# Editing a nanobody against a glycosyltransferase 2-like domain

A surface where a helix lies beside a β-strand poses a mixed chemical problem. A binder must cover nonpolar side chains while supplying hydrogen-bond partners for the amides and backbone groups it buries. Here that surface belongs to a glycosyltransferase 2-like domain-containing protein from Bacillaceae. None of these binders was made or assayed, so all structures and outcomes are computed predictions.

Target sequence: MVKISLCMIVKNEEEVLRQCLDSVKGICDEIIIVDTGSTDKTKELAGEYTKKVIDFEWIDDFSAARNFAFQQATSPYILWLDADDILQEENQKNSKS

Starting nanobody: QVKLQQSGGGLVQPGGSLRLSCAASESVHGVLFWGWYRQAPGNQRELVATIFAGGSTFYADSVKGRFTISRDNAKNTVYLQMNNLEPGDTAVYYCNLLQLLSPGILENYWGQGTQVTVSS

Computed backbone of the complex, before any changes:
């Protein structure tokens, strides 16, 4: 199986983040979550899945935050998901292949 | 699969120059960024320079003004020109390329590493 790094940018996603991360945790070898200024429980929830919860000061440049997240990844493959996405089981198999 | 072949390192005196090359084995579509990291013994890997898909560049503060990254699409190659080298630039330099394969799926490529030693 190839190694996969999950990269996400989040801000105030406490309502959806657990569902998203639960859908992918079985296929990811590394999870990198860049938080751009959450004031809710988002970082606490992310910490249940990974120690790589990294603060990134928002500077009105989504590409900068995205590229920063990608540059933290160490696996040959990177999976990018928005916090409100769910990776279905059949899509999980396709992503891993 | 794309492979990255590095060349151009070596031993140089302080104040000297080197040019690193990183050639991709084939034309690569969907490159988000291509660049260089370095790692000295006992240290964590650090980002040195990056060229992004749109042509913009990033340099670490420690190399700004001394290093220049450029890309030659016809040769599938990125270059790092390193001028006014200092002993603190001594490290193994790794080329890195990130490719968008499909929505939400990216592939991370690394070169084999090239030693740069700046010594009097």
């Amino acid at each position: 199986m190839v190694k996969i790094s999950l990269c996400m940018i989040v801000k105030n996603e406490e309502e959806v983040l657990r569902q998203c991360l639960d859908s992918v945790k079985g296929i990811c070898d590394e999870i990198i979550i860049v938080d751009t200024g959450s004031t809710d429980k988002t970082k606490e929830l992310a910490g249940e899945y990974t120690k790589k919860v990294i603060d990134f000061e928002w500077i009105d440049d989504f590409s900068a935050a995205r590229n920063f997240a990608f540059q933290q990844a160490t696996s040959p493959y990177i999976l990018w998901l928005d916090a409100d996405d769910i990776l279905q089981e059949e899509n999980q198999k396709n992503s891993k292949s | 699969q794309v492979k990255l072949q590095q060349s151009g390192g070596g031993l140089v005196q302080p104040g000297g120059s080197l040019r690193l090359s990183c050639a991709a084995s084939e034309s690569v579509h969907g490159v988000l960024f291509w660049g260089w990291y370095r790692q000295a013994p006992g240290n964590q890997r650090e980002l040195v320079a990056t060229i992004f898909a749109g042509g913009s560049t990033f340099y670490a503060d420690s190399v700004k003004g001394r290093f220049t990254i450029s890309r030659d699409n016809a040769k599938n190659t990125v270059y790092l020109q390193m001028n006014n080298l200092e002993p603190g630039d001594t490290a193994v330099y790794y080329c890195n390329l990130l490719q968008l394969l499909s929505p939400g799926i990216l592939e991370n490529y690394w070169g084999q590493g090239t030693q740069v030693t700046v010594s009097s």

Numbering is sequential along each chain, not by an antibody scheme. The target offers helical Asn67, Phe70 and Gln71, then Pro76 in a loop and a strand from Tyr77 to Trp80. The nanobody's CDR1 and CDR2 loops face the helix, while CDR3 runs along the strand. Edits always refer to the binder, and each trial is compared with the parent, the best design so far.

## Trial 1: I105K

I105K greatly reduces predicted binding. In CDR3, Ile105 only grazes the target's Ile78, Leu79 and Ser95, yet the lysine variant has no reliable placement. A charge may be unwelcome beside those nonpolar residues, though such faint contacts hardly explain the size of the loss.

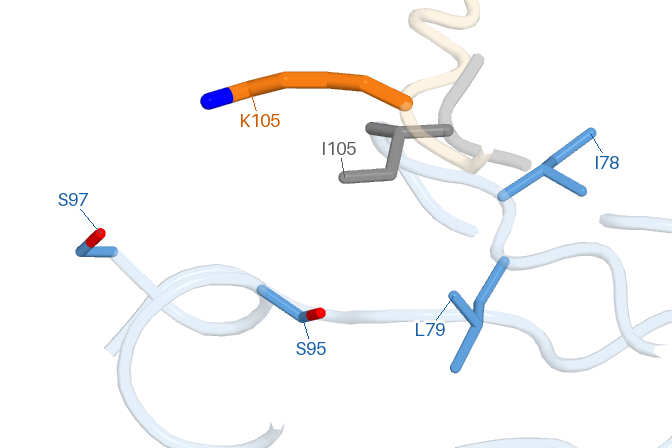
I105K overlaid on the parent's pose near target Ile78, Leu79, Ser95 and Ser97, with the old side chain gray, the new one orange and the target blue. These views use one predicted model apiece and draw its polar contacts as dashes; the discussion ignores those that don't recur across predictions.

## Trial 2: L32Y + T50V + I105V + L106F

With L32Y + T50V + I105V + L106F, predicted binding is reduced. The parent's Leu32 and Leu106 lie against target Phe70, and Thr50 hydrogen-bonds to target Gln71. Larger rings might crowd Phe70, and valine lacks threonine's hydroxyl, but the pose is uncertain and no edit is isolated.

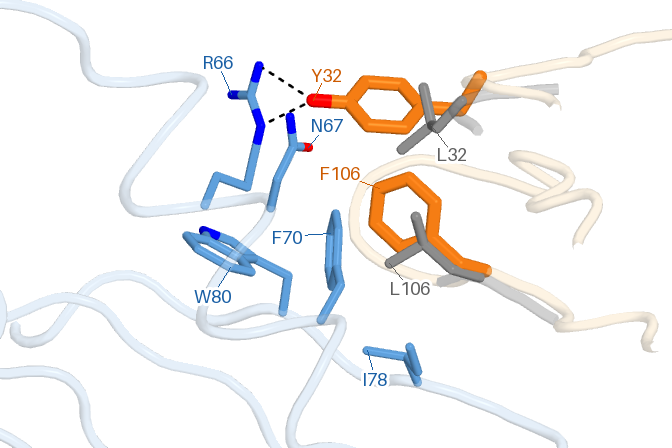
L106F and L32Y near target Arg66, Asn67, Phe70, Ile78 and Trp80.

## Trial 3: F33E

F33E also reduces predicted binding. Phe33 in CDR1 rests against the target's Phe70 and Gln71. Glutamate leaves the pose unsettled, plausibly because a carboxylate is costly to bury and cannot replace a broad aromatic face.

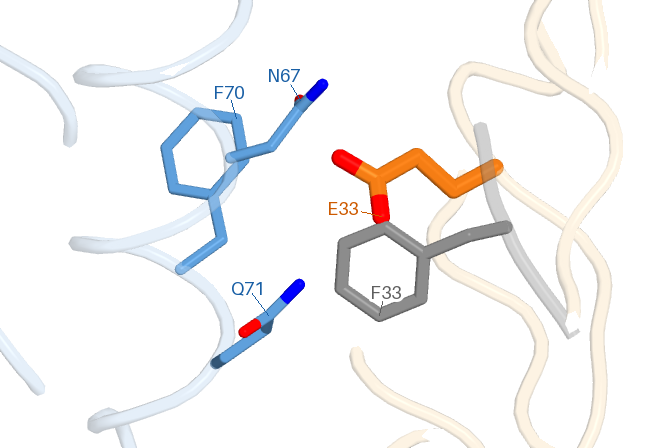
F33E beside target Asn67, Phe70 and Gln71.

## Trial 4: L32Y + G104A + L106D + E107F

Predicted binding is sharply reduced by L32Y + G104A + L106D + E107F. The parent's Gly104 and Leu106 pair backbone to backbone with target Trp80 and Ile78, while Glu107 hydrogen-bonds to target Tyr77. Phenylalanine cannot keep that last bond, and aspartate could put charge near Phe70. Either may contribute, but no dependable pose emerges.

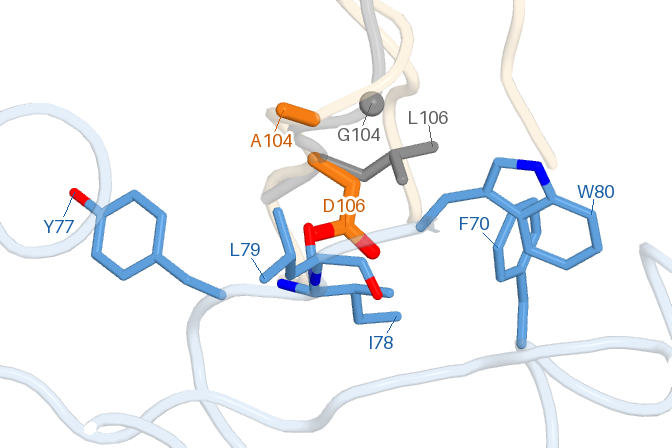
L106D and G104A overlaid on the parent's pose, with target Phe70 and Tyr77 through Trp80.

## Trial 5: L101P

L101P leaves predicted binding much reduced. Leu101 in CDR3 leans on the target's Tyr77, and the variant cannot be placed with confidence. Proline restricts the backbone and removes its NH, so a distorted loop may matter more than the missing leucine.

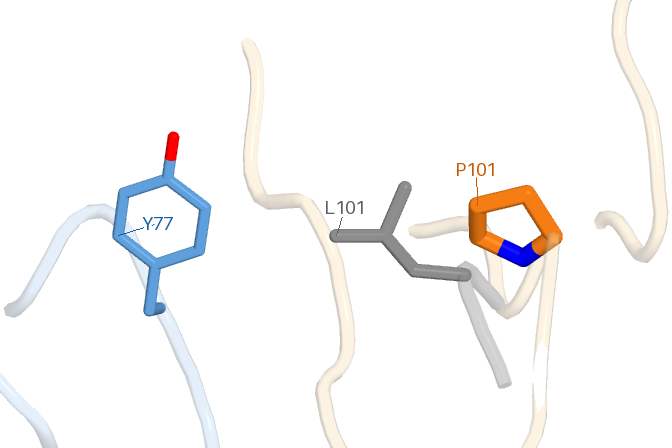
L101P beside target Tyr77.

## Trial 6: L106Q

L106Q improves predicted binding and becomes the parent. Leu106 packed against the target's Phe70 and Ile78. Gln106 gives up packing with Ile78 but keeps both the Phe70 contact and the backbone hydrogen bond to Ile78. Its methylenes may cover the ring while its amide tolerates water, although no new bond at this position explains the gain.

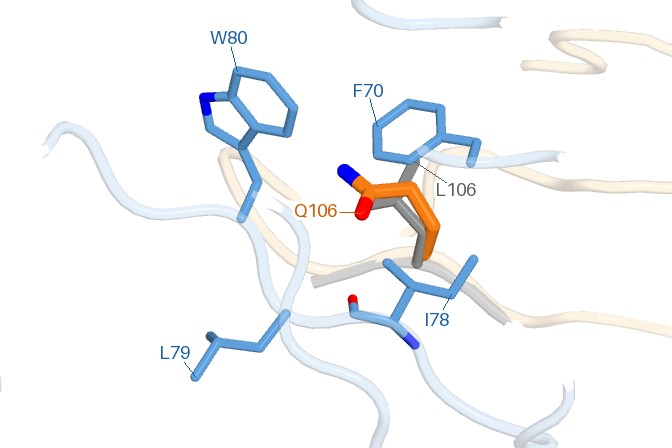
L106Q with target Phe70, Ile78, Leu79 and Trp80.

## Trial 7: T50G + L98M + G104A + I105T

For T50G + L98M + G104A + I105T, predicted binding is heavily reduced. Glycine removes the CDR2 hydroxyl that can bond to target Gln71. Methionine replaces Leu98, which in this parent touches target Phe70 and Ile78, with a more flexible chain. Without a trustworthy pose, these effects cannot be separated from those at 104 and 105.

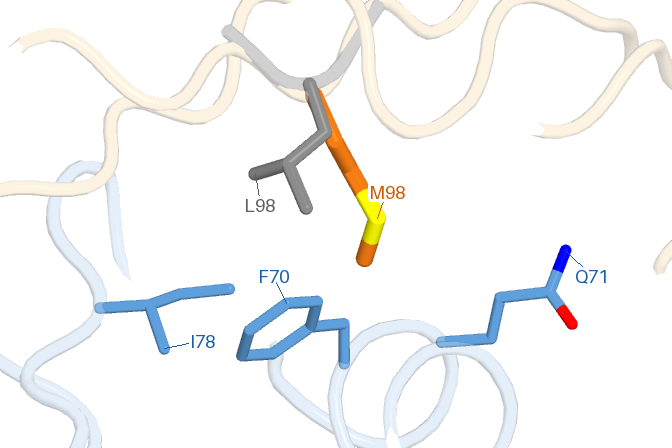
L98M overlaid on the parent's pose near target Phe70, Gln71 and Ile78.

## Trial 8: L32D + T50H + L98W + Q106Y

L32D + T50H + L98W + Q106Y greatly reduces predicted binding. The parent's Leu32, Leu98 and Gln106 all meet target Phe70. A charge and bulky rings could disrupt that cluster, and histidine may not reproduce Thr50's bond to target Gln71. The variant's own contacts are unresolved.

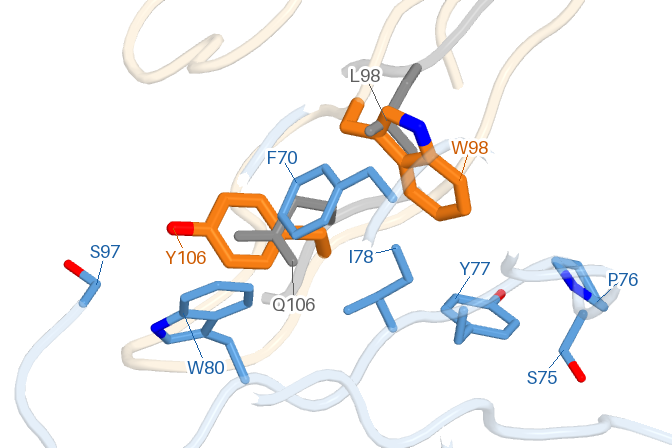
Q106Y and L98W with target residues including Phe70, Tyr77, Ile78 and Trp80.

## Trial 9: F33K + G104I + Q106F + E107F

Predicted binding is again much reduced with F33K + G104I + Q106F + E107F. Lysine replaces the ring that now spans target Asn67, Phe70 and Gln71, while the other edits add nonpolar bulk along the strand-pairing segment. Both regions may suffer, as the model finds no convincing arrangement.

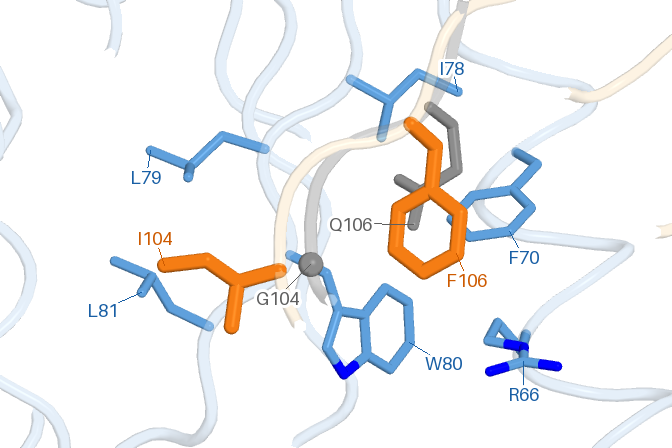
Q106F and G104I near target Arg66, Phe70 and Ile78 through Leu81.

## Trial 10: G104S

G104S causes a large reduction in predicted binding. The parent's Gly104 bonds to target Trp80 through backbone atoms, which serine also has, yet the pose becomes unreliable. The contacts do not explain this, although serine may alter this loop's preferred shape.

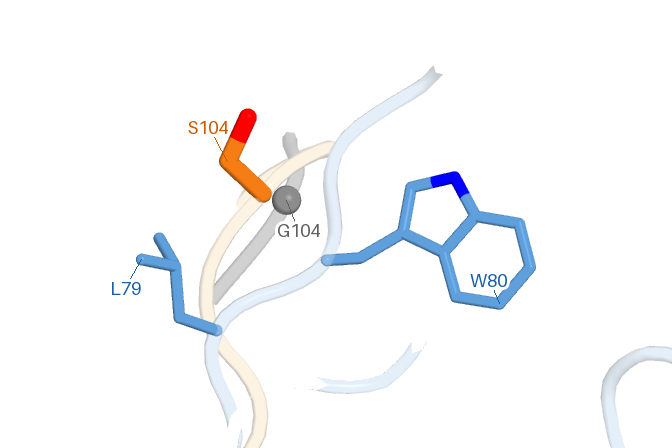
G104S beside target Leu79 and Trp80.

## Trial 11: L32I + T50S + F52L + G104L

With L32I + T50S + F52L + G104L, predicted binding is strongly reduced. Leucine removes the CDR2 ring of Phe52, which lies against target Asn67, and adds bulk opposite target Trp80. The conservative edits could also shift contacts with Phe70 and Gln71. No clear pose remains to distinguish these possibilities.

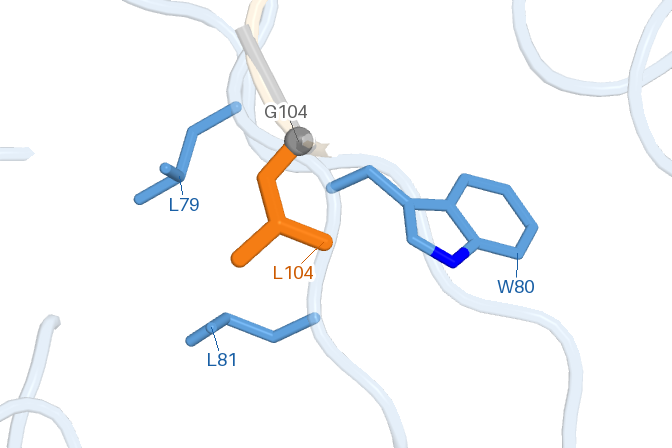
G104L overlaid on the parent's pose near target Leu79, Trp80 and Leu81.

## Trial 12: F33Q + L98F + L101V + Q106D

F33Q + L98F + L101V + Q106D reduces predicted binding by a wide margin. Binder positions 33, 98 and 106 all border target Phe70, and valine shortens the side chain reaching target Tyr77. Poorer packing is a reasonable inference, but the variant's placement is uncertain.

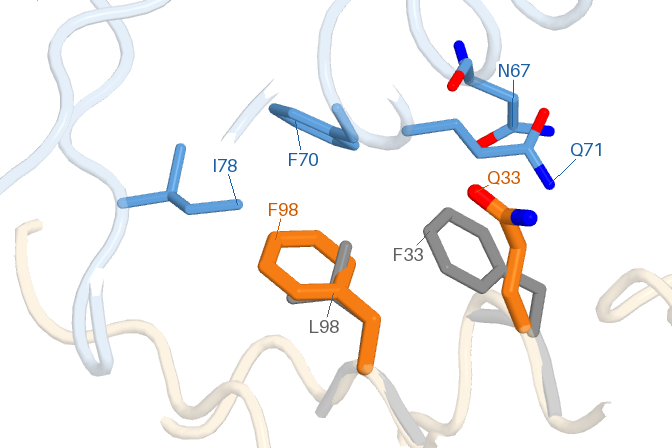
F33Q and L98F overlaid on the parent's pose with target Asn67, Phe70, Gln71 and Ile78.

## Trial 13: Q106I

Under Q106I, predicted binding is severely reduced. Gln106 contacts target Phe70 and pairs with the Ile78 backbone, whereas isoleucine yields no credible pose. Since leucine also trails glutamine here, greater hydrophobicity does not appear to help.

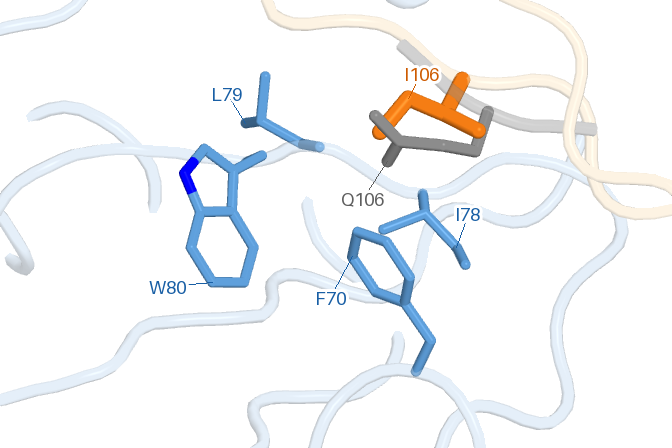
Q106I with target Phe70, Ile78, Leu79 and Trp80.

## Trial 14: G30N + F52Y + L100E + G104S

G30N + F52Y + L100E + G104S greatly improves predicted binding, and all four edits enter the new parent. Tyr52 keeps phenylalanine's contact with target Asn67 and adds a hydrogen bond to target Gln71, presumably through its hydroxyl. Leu100 had no stable contact, while Glu100 brushes target Arg66, a complementary charge. Position 30 still makes no lasting contact, and Leu101 leaves target Tyr77.

Ser104 retains the backbone bond to target Trp80. The edit that was so costly alone is thus accommodated in this company. The Tyr52 bond is an attractive explanation for the gain, but no variant isolates it.

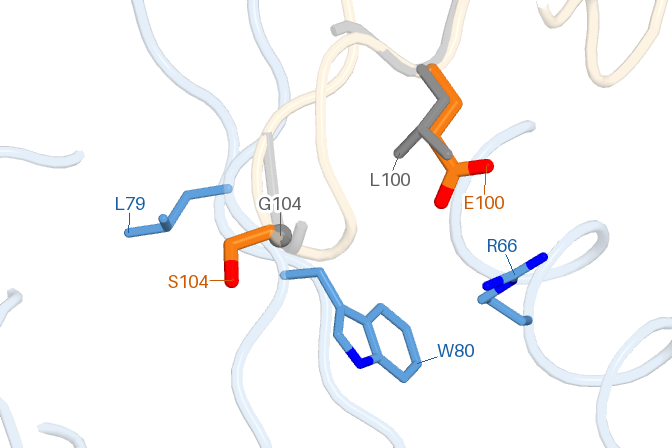
G104S and L100E with target Arg66, Leu79 and Trp80.

## Trial 15: Q106I

Repeated on the new parent, Q106I reduces predicted binding. Ile106 keeps glutamine's contacts and adds packing with target Ile78. The binder's Asn108 also reaches Ile78, and Ser104 gains a hydrogen bond to the Trp80 backbone. However, Phe33 loses target Asn67 and Gln71, and framework Tyr37 loses its bond to the Gln71 backbone. Closer contact with the strand seems to come at the helix's expense.

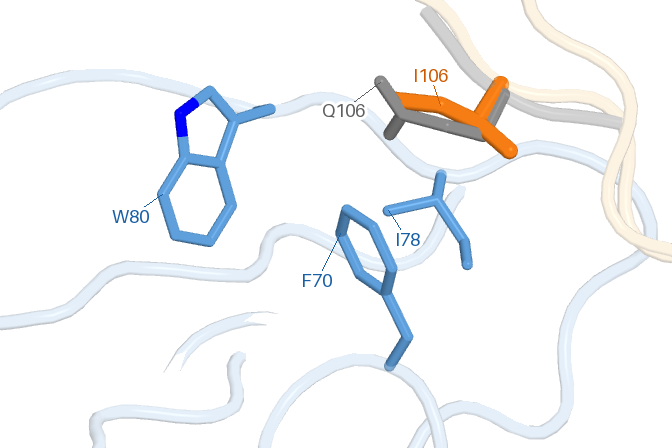
Q106I among target Phe70, Ile78 and Trp80.

## Trial 16: V31I

V31I leaves predicted binding essentially unchanged, and the parent is retained. Neither residue at this CDR1 position makes sustained contact with the target, so the extra carbon probably has little to act on.

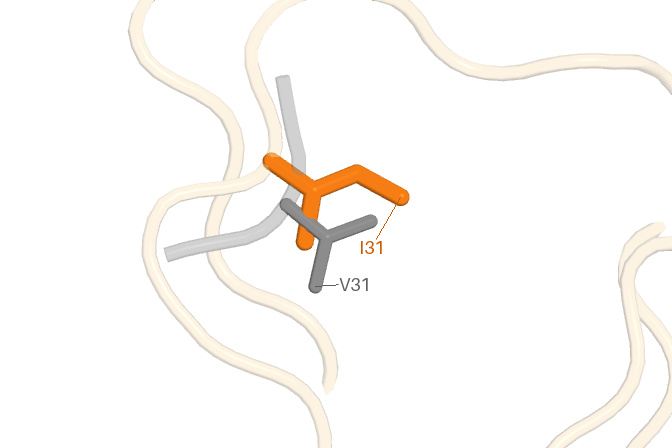
V31I, with no target residue close enough to be drawn.

## What the target asks of a binder

The best design is that of trial 14, carrying G30N + F52Y + L100E + G104S + L106Q. Its predicted binding is greatly improved over the start, with moderate confidence in the modelled interface.

Final nanobody: QVKLQQSGGGLVQPGGSLRLSCAASESVHNVLFWGWYRQAPGNQRELVATIYAGGSTFYADSVKGRFTISRDNAKNTVYLQMNNLEPGDTAVYYCNLLQELSPSIQENYWGQGTQVTVSS

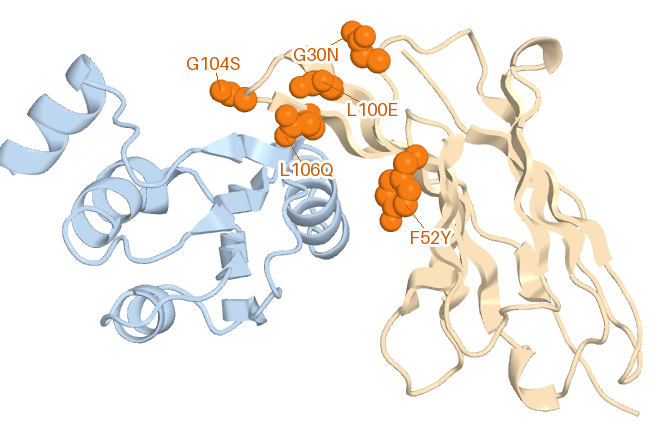
The final complex, with the target pale blue, the binder pale orange and side chains that differ from the start as orange spheres.

At the helix, the predictions favor nonpolar cover for target Phe70 from Leu32, Leu98 and the ring of Phe33. They also favor hydroxyl-bearing partners for target Gln71: Thr50, Tyr52 and, for its backbone, Tyr37.

Along the strand and adjoining loop, they favor backbone pairing of binder residues 104, 106 and 108 with target Trp80, Ile78 and Pro76, supported by Glu107 bonding to target Tyr77. Glutamine is preferred to leucine or isoleucine at 106. Position 104 holds glycine or serine in the leading designs, with serine depending on its accompanying edits.

The predictions argue against glutamate at 33, lysine at 105 and proline at 101, and, less directly, against extra bulk or charge around Phe70. Added contact with the strand is not favored when it loosens the hold on the helix.